User: The target is the uncharacterized protein aq_532 from Aquifex aeolicus: SDYLLRAESLFSQLKDANAKEETPYLYGKVKGYYEAIKLYAVEYKEDRIKTLFTLMSKNTKKAVRGAYTEREPLTELITFEPRVYFEEYCDGIMDECFYEKHYEKEKFIELVDYFSLKRRVEFLRNHEGKYCAPFDFGMAEALFNAVSLELMQEKPDEKVLIALREKLEPILVMAEEKLRYAMKKELPCYRNRLSEHIGYWKP
The starting antibody Fv is: VH: QVTLKESGPTLVKPTQTLTLTCTFSGFSLSTRGMSVAWIRQPPGKALEWLAHIYWDDDKYYYPALTNRLTITKDTSKNQVVLTMTNMDPVDTATYYCAHTEWNDYFPFDYWGQGTLVTVSS VL: EIVLTQSPDFQSVTPKEKVTITCRASQSISRYIHWYQQKPDQYPKLLIKYASKSFSGVPSRFSGSGSGTDFTLTINSLEAEDAATYYCQQYYSWPYTFGQGTKVEIK

Here is the predicted structure of the unmutated complex.
């Protein structure tokens, strides 16, 4: 599709700026959006692709600027906030009523284990994931945003959610392992005392 | 649904080895990210972290006690065991095991009720 | 090892009044701090994680704030059941350490 050709053009801009080395978090994020776009192209869901391409393009511009200025900020985290409702259950024997909490789109939330994904991504974001696992964290964040955006759809697509989850999990695990190691060994990437020396984790 | 319970002797003589078992349910130490810690509290005093064991068998000990502590797990029994050698009256404390999760900020979110271990002759 | 110093050691407070407990770290720990409540003869209970995130089921009158070296636990309107000892705990660097505790009593 036209969006795939335009996405390849964005990668050319990233290569010219040496973004993989200079802005690895944003490079990973752009890559994650591209992988989501490819998945949606296979499923013929062009409406979803436009939103993802806009995000990809926006992050590409920031990566190029960041490579020039030697800085890369955290960018968007998109979270799905389901509406909550309560189902009343009454025990006729004891004449007591209890309330059971439910979420909109509960089936889809459970399908991808969304609250767990959200917690894991937020943990990385709050604990120097950008510095200790920049590429993996950036890519995981973009794929997580794609999951959130799909859950926001009126009728989420189960096949897409499963595919996004399958692509996201190994990347998220790798980011978590890199961060855990960095925290254990107190690597330079892990703290503000070394923030002016960009110390990305290396195996 | 997560529950933990400490078991072991409540009275130990100086120089003896203490063995405490934490039996838990509602989670498994085969699950990535799960871990169990031991924390103690001498009567009327502050909490003191002792040891940690993760799902992948990675282990951490309070540095001053490293030569006295051993933490192990038996994933099939949902148990974690703490062994502390050369007990002394200053080690008299309530010993707790607690659950924590890697990707949830490592808080001690669920605790056992604790077991008081008294070290005296 | 990172030392956490709580202040004050003890407070006696009139019901419905505001309680402020501080925790000072011996070095910057970013926001890597948790708060626990321990009532007499009970195990500790998690209140606040990551400086300001409330644990499930914790009343809204409890809040946490701070970053770097200075952290605060606040109880907006003290209730009788809040009489307890409060501990801060850092997870920034190994080994994990607790503050010495702050005992809060109802006046």
């Amino acid at each position: 599709s036209d969006y795939l050709l335009r996405a390849e053009s964005l990668f050319s801009q990233l290569k010219d700026a040496n973004a993989k080395e200079e802005t690895p978090y944003l490079y990973g994020k752009v890559k994650g959006y591209y992988e989501a776009i490819k998945l949606y192209a296979v499923e013929y869901k062009e409406d979803r692709i436009k939103t993802l391409f806009t995000l990809m393009s926006k992050n590409t511009k920031k990566a190029v600027r960041g490579a020039y200025t030697e800085r890369e900020p955290l960018t968007e985290l998109i979270t799905f906030e389901p509406r909550v409702y309560f189902e009343e259950y009454c025990d006729g024997i004891m004449d007591e009523c209890f309330y059971e909490k439910h979420y909109e789109k509960e089936k889809f939330i459970e399908l991808v284990d969304y609250f767990s994904l959200k917690r894991r991504v937020e943990f990385l974001r709050n604990h120097e994931g950008k510095y200790c696992a920049p590429f993996d964290f950036g890519m995981a964040e973009a794929l997580f945003n794609a999951v959130s955006l799909e859950l926001m759809q009126e009728k989420p697509d189960e096949k897409v959610l499963i595919a996004l989850r399958e692509k996201l999990e190994p990347i998220l695990v790798m980011a978590e392992e890199k961060l855990r190691y960095a925290m254990k060994k107190e690597l330079p990437c892990y703290r503000n005392r070394l923030s002016e020396h960009i110390g990305y984790w290396k195996p | 649904q997560v529950t933990l319970k400490e078991s072991g002797p409540t009275l130990v003589k100086p120089t003896q080895t203490l063995t405490l078992t934490c039996t838990f349910s509602g989670f498994s130490l085969s699950t990535r990210g799960m871990s169990v810690a031991w924390i103690r509290q001498p009567p009327g005093k502050a909490l003191e972290w002792l040891a940690h064991i993760y799902w992948d068998d990675d282990k951490y000990y309070y540095p001053a006690l490293t030569n006295r502590l051993t933490i192990t797990k038996d994933t099939s029994k949902n148990q974690v065991v703490l062994t502390m050698t050369n007990m002394d009256p200053v080690d008299t404390a309530t010993y707790y095991c607690a659950h924590t999760e890697w990707n949830d900020y490592f808080p001690f979110d669920y605790w056992g009720q604790g077991t008081l271990v008294t070290v005296s002759s | 090892e990172i030392v956490l110093t709580q202040s004050p050691d003890f407070q006696s407070v009139t019901p419905k009044e505001k309680v402020t407990i501080t925790c000072r770290a011996s070095q910057s720990i970013s926001r890597y701090i948790h708060w626990y409540q321990q009532k007499p003869d009970q195990y500790p209970k998690l209140l606040i994680k990551y400086a300001s995130k409330s644990f499930s089921g914790v009343p809204s009158r409890f809040s946490g704030s701070g970053s770097g070296t200075d952290f605060t636990l606040t109880i907006n309107s003290l209730e009788a059941e809040d009489a307890a000892t409060y501990y801060c705990q850092q997870y920034y660097s190994w080994p994990y350490t607790f503050g010495q505790g702050t005992k809060v009593e109802i006046k």
Which site are we looking at?

Model: A mostly helical target surface, drawn from Arg119 to Glu128 and Val173 to Arg193. Numbering runs sequentially along each chain, with no antibody scheme. All structures and binding effects here are computed predictions, not laboratory measurements.

User: Is the mutant with heavy-chain Asn103→Asp and light-chain Tyr32→Met and Tyr50→Ser a stronger or weaker binder than the start?

Model: Weaker, by prediction, so the start stays. Neither design docks reliably, so contacts cannot explain why.

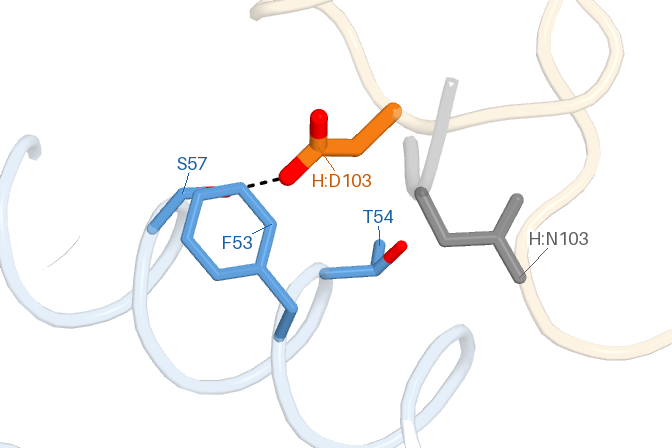
Heavy-chain Asn103→Asp near target Phe53, Thr54 and Ser57, the earlier binder overlaid on the new pose, with the old side chain gray, the new orange and target residues blue. These views use one predicted model apiece and draw its polar contacts as dashes; the description keeps to bonds found in a majority of the models.

User: Report the expected outcome of light-chain Ser30→Glu and Trp94→His.

Model: Binding is likely impaired relative to the start, and both are dropped. The placement remains too uncertain to interpret.

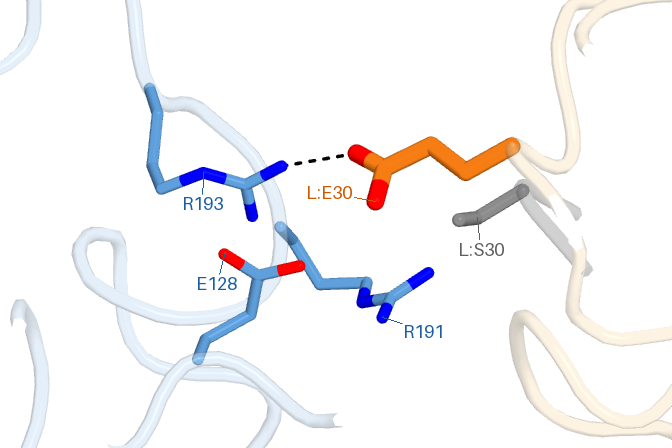
Light-chain Ser30→Glu with target Glu128, Arg191 and Arg193.

User: Which way does affinity move with heavy-chain Ser35→Gly and light-chain Lys53→Gln and Tyr96→Arg?

Model: Sharply upward in the prediction, making this the best design so far. The antibody now takes a well-defined position, yet light-chain Gln53 only grazes target Asn126, and the other two make no lasting target contact. They may reshape the binding loops, but none can be credited alone.

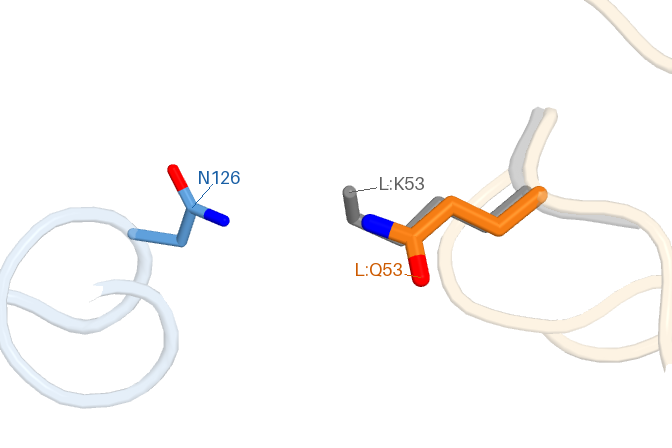
Light-chain Lys53→Gln beside target Asn126.

User: Do heavy-chain Arg32→Lys and Trp102→Ile with light-chain Ser28→Val and Ser93→Glu improve binding?

Model: No, a large predicted regression, so all are discarded. Beforehand, heavy-chain Arg32 forms salt bridges with target Glu176 and Glu177, and heavy-chain Trp102 lies against target Phe123, Glu176, Leu179 and Arg180. Light-chain Ser93 hydrogen-bonds to target Glu186, while light-chain Ser28 has no steady partner. The mutant has no reliable placement. Losing the aromatic ring or putting an acid beside target Glu186 could be responsible.

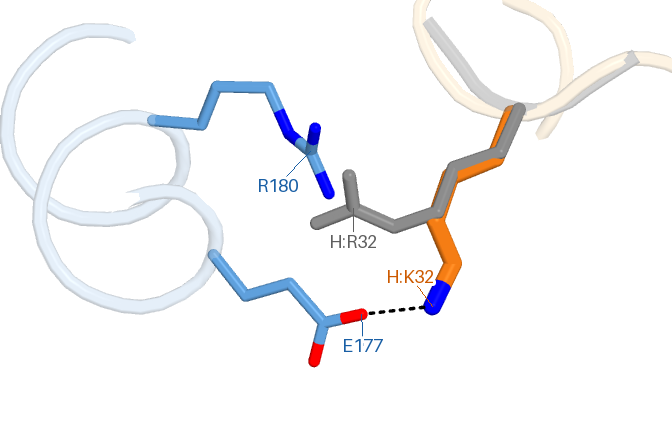
Heavy-chain Arg32→Lys near target Glu177 and Arg180, the earlier binder overlaid on the new pose.

User: Give me a call on heavy-chain Phe106→Tyr with light-chain Arg96→Tyr: keep, cut or indifferent?

Model: Indifferent; predicted binding is flat, so the best design so far stands. Heavy-chain Phe106 touches target Phe123 and Met183, whereas tyrosine retains only the methionine. The backbone of heavy-chain Asn103 gains a hydrogen bond to target Arg119. Neither residue at light-chain 96 engages the target, and arginine there appears dispensable.

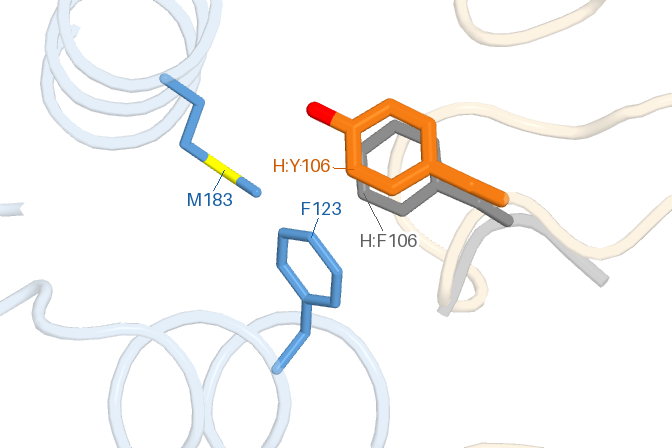
Heavy-chain Phe106→Tyr with target Phe123 and Met183.

User: Is binding stronger or weaker with heavy-chain Arg32→Ile and light-chain Tyr32→Asp and Tyr50→Leu?

Model: Much weaker, as modelled, and none is kept. The antibody binds in a different position, with heavy-chain Ile32 against target Thr51, Thr54, Leu55 and Leu149 and the arginine's salt bridges gone. Before the change, light-chain Tyr32 rests on target His127 and Tyr190 and hydrogen-bonds to Glu128. Light-chain Tyr50 rests on target Asn126 and His127 and bonds to the former's backbone. Neither replacement holds the target, suggesting that these rings and salt bridges together anchor the original placement.

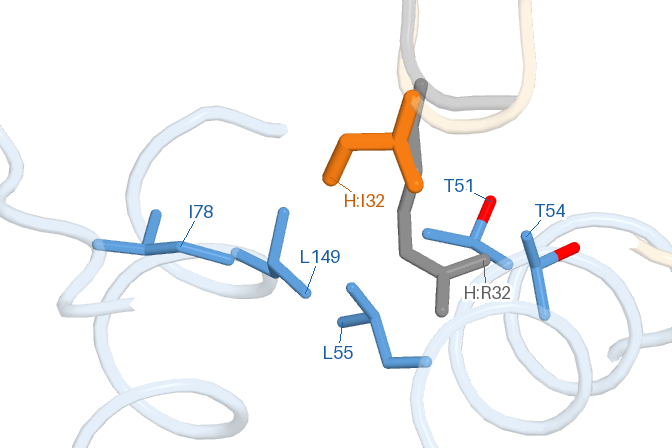
Heavy-chain Arg32→Ile among target Thr51, Thr54, Leu55 and Leu149, the earlier binder overlaid on the new pose.

User: What is expected from heavy-chain His99→Arg with light-chain Ser30→Arg, Arg31→Ser and Arg96→Tyr?

Model: Binding is likely improved, and this becomes the best design so far. Where serine has no steady contact, light-chain Arg30 forms a salt bridge with target Glu128 and hydrogen-bonds to the target Tyr190 backbone, despite the like charge of target Arg193 nearby. The other substituted positions stay out of the interface. Heavy-chain Lys59 and light-chain Trp94 also gain hydrogen bonds to target Lys184 and Met183, respectively. The new charge pair is a plausible cause, though it is not isolated.

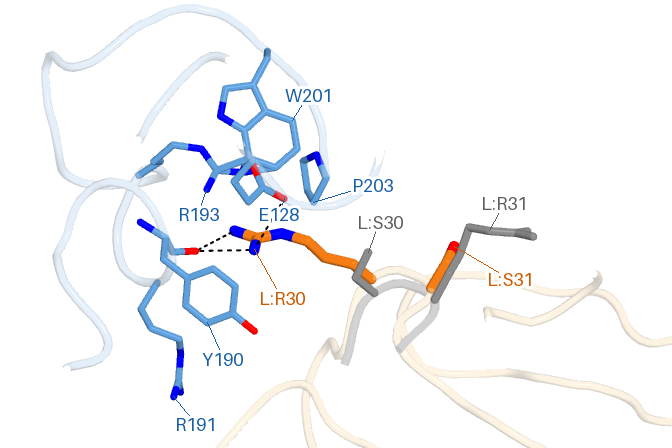
Light-chain Ser30→Arg and Arg31→Ser with target Glu128, Tyr190, Arg191 and Arg193.

User: Where does affinity go with heavy-chain Gly33→Ser, Arg99→His and Trp102→Leu?

Model: Steeply downward, by prediction, so the mutant is set aside. It no longer docks convincingly. Of the original residues, only heavy-chain Trp102 holds the target, and leucine may be too small to replace its broad, flat ring. The other substitutions could contribute indirectly.

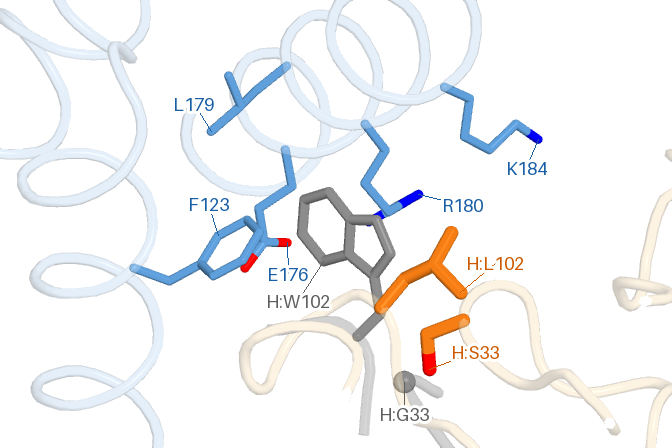
Heavy-chain Trp102→Leu and Gly33→Ser with target Phe123, Glu176, Leu179, Arg180 and Lys184.

User: Is heavy-chain Trp102→Tyr alone an improvement?

Model: No, a predicted regression, so tryptophan stays. Tyrosine still meets target Phe123, Glu176 and Arg180 and hydrogen-bonds to the backbones of the latter two, but misses Leu179. Heavy-chain Asn103 shifts from target Arg119 and Phe123 to Arg120 and Glu176. Heavy-chain Lys59 loses its bond to target Lys184, while heavy-chain Asp104 gains a salt bridge to target Arg119. The added polar contacts apparently do not repay the altered fit on this partly hydrophobic patch.

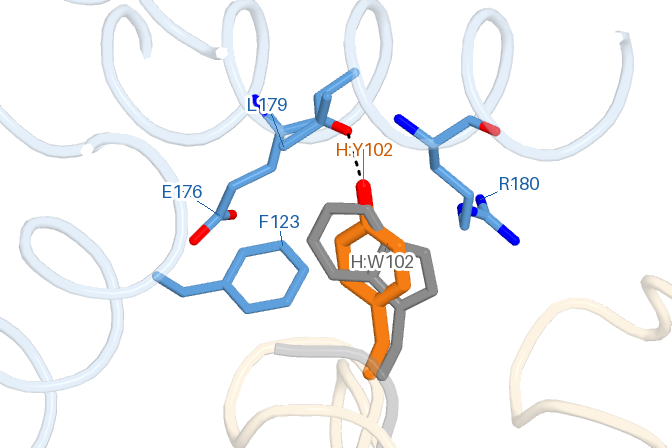
Heavy-chain Trp102→Tyr with target Phe123, Glu176, Leu179 and Arg180.

User: Keep, cut or indifferent on heavy-chain Asp104→Glu?

Model: Indifferent; computed binding is level, and aspartate remains. The longer glutamate turns a packing contact with target Arg119 into a salt bridge, but heavy-chain Glu101 loses its own bridge to that arginine and heavy-chain Asn103 its hydrogen bond. The arginine seems simply to trade partners.

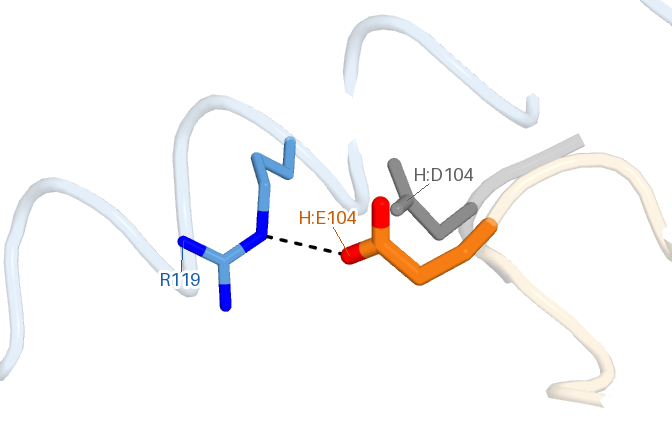
Heavy-chain Asp104→Glu beside target Arg119.

User: Is the mutant with heavy-chain His52→Leu and Trp102→Phe and light-chain Trp94→Tyr stronger or weaker?

Model: Neither; it is predicted about on par with the best design so far and is not adopted. Heavy-chain Phe102 keeps the tryptophan's partners except target Leu179, and heavy-chain 52 has no steady target contact either way. Light-chain Tyr94 only brushes target Glu186, giving up hydrogen bonds to it and target Met183. New packing by heavy-chain Arg32 and Asn103 against target Glu176 may compensate. A nonpolar ring seems tolerable at heavy-chain 102 in this combination.

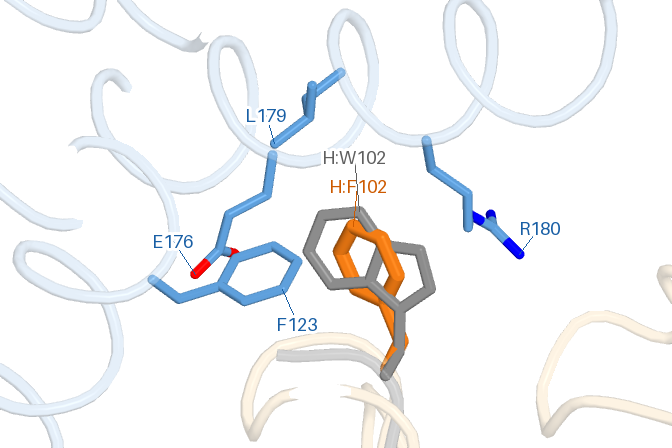
Heavy-chain Trp102→Phe with target Phe123, Glu176, Leu179 and Arg180.

User: Report the expected outcome of heavy-chain Arg99→His with light-chain Tyr96→Trp.

Model: Likely improved, so both enter the best design so far. Neither position steadily touches the target before or after. Heavy-chain Asp104 gains a salt bridge with target Arg119, while heavy-chain Asn103 exchanges its hydrogen bond to that arginine for packing against target Arg120. The benefit is presumably indirect, perhaps through loop support; the contacts do not settle it.

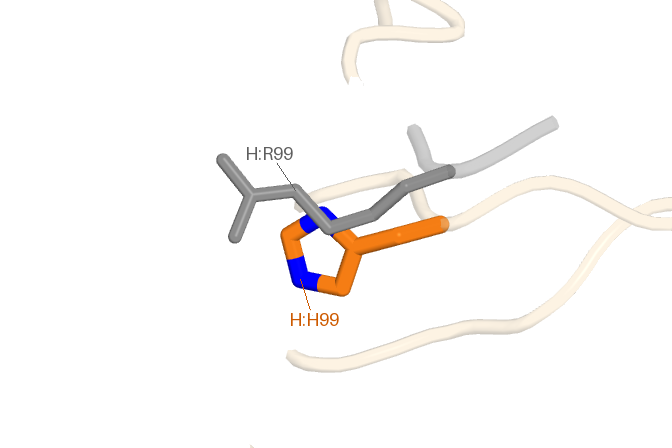
Heavy-chain Arg99→His, with no target residue near enough to show.

User: Which direction does affinity take with heavy-chain Gly33→Asp and Trp102→Phe and light-chain Trp96→Tyr?

Model: Far downward, as computed, so none carries forward. Heavy-chain Asp33 puts a negative charge near target Glu176, where glycine makes no contact. Heavy-chain Phe102 again misses target Leu179, and light-chain 96 stays off the target. Because that phenylalanine and light-chain Tyr96 occur together in an earlier neutral mutant, repulsion from the aspartate is the leading suspect, though all three may contribute.

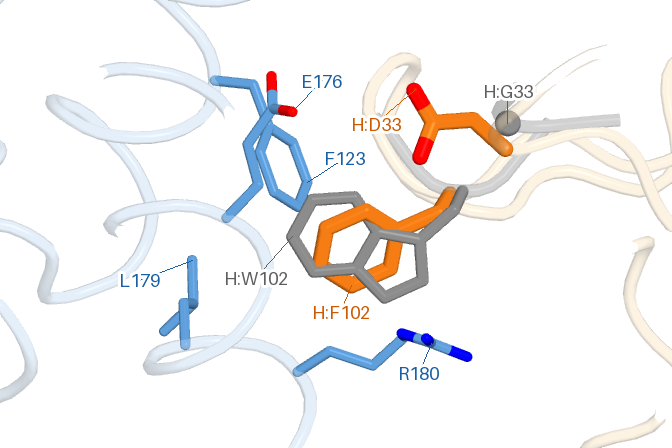
Heavy-chain Trp102→Phe and Gly33→Asp with target Phe123, Glu176, Leu179 and Arg180.

User: Are heavy-chain Gly33→Ser and Trp102→Phe with light-chain Trp94→Arg an improvement?

Model: No, modelled binding regresses, and they are rejected. Heavy-chain Phe102 loses target Phe123 as well as Leu179, while heavy-chain Ser33 adds no contact. Light-chain Arg94 keeps hydrogen bonds to target Lys184 and Glu186 and leans on the lysine, but loses packing against the glutamate and the bond to the target Met183 backbone. Reduced aromatic coverage may explain the decline, or the loop may need its glycine.

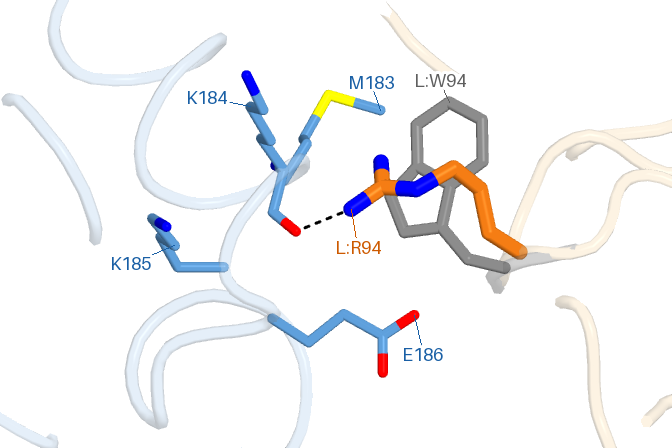
Light-chain Trp94→Arg with target Met183, Lys184, Lys185 and Glu186.

User: Which design comes out best, and what does this target want?

Model: The best carries heavy-chain Ser35→Gly and light-chain Ser30→Arg, Arg31→Ser, Lys53→Gln and Tyr96→Trp. It has a confidently modelled interface and is predicted to bind far better than the start.
Its sequence is: VH: QVTLKESGPTLVKPTQTLTLTCTFSGFSLSTRGMGVAWIRQPPGKALEWLAHIYWDDDKYYYPALTNRLTITKDTSKNQVVLTMTNMDPVDTATYYCAHTEWNDYFPFDYWGQGTLVTVSS VL: EIVLTQSPDFQSVTPKEKVTITCRASQSIRSYIHWYQQKPDQYPKLLIKYASQSFSGVPSRFSGSGSGTDFTLTINSLEAEDAATYYCQQYYSWPWTFGQGTKVEIK

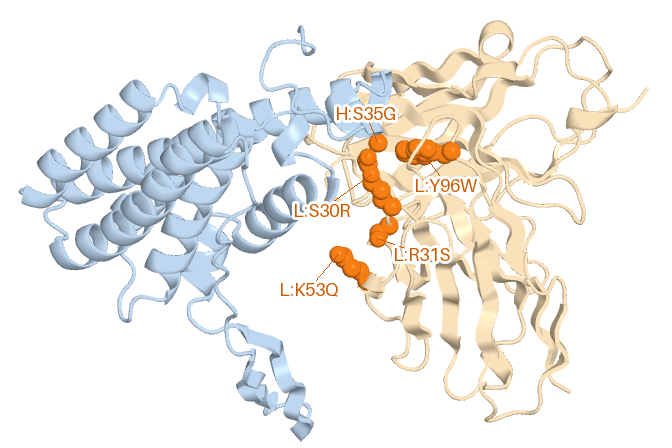
The whole final complex, target pale blue and binder pale orange, with side chains that differ from the start as orange spheres.

The predictions favor an aromatic centre bordered by complementary charges. Heavy-chain Trp102, Tyr105 and Phe106 gather around target Phe123, with tryptophan preferred at heavy-chain 102. Light-chain Tyr32, Tyr50, Tyr91 and Tyr92 supply rings and hydrogen bonds around target Asn126, His127 and Tyr190, while light-chain Ser93 and Trp94 hold target Glu186.

Among the charges, heavy-chain Arg32 pairs with target Glu176 and Glu177, and light-chain Arg30 with target Glu128. Heavy-chain Glu101 and Asp104 meet target Arg119, and heavy-chain Asp56 and Asp58 meet target Arg180. Positions outside the interface also appear to matter, since heavy-chain His99 and light-chain Trp96 are favored as a pair.

The predictions disfavor tyrosine at heavy-chain 102. Less certainly, because these substitutions come in groups, they argue against aliphatic residues there, replacing heavy-chain Arg32 or the light-chain interface tyrosines, and enlarging heavy-chain Gly33, especially to an acid facing target Glu176.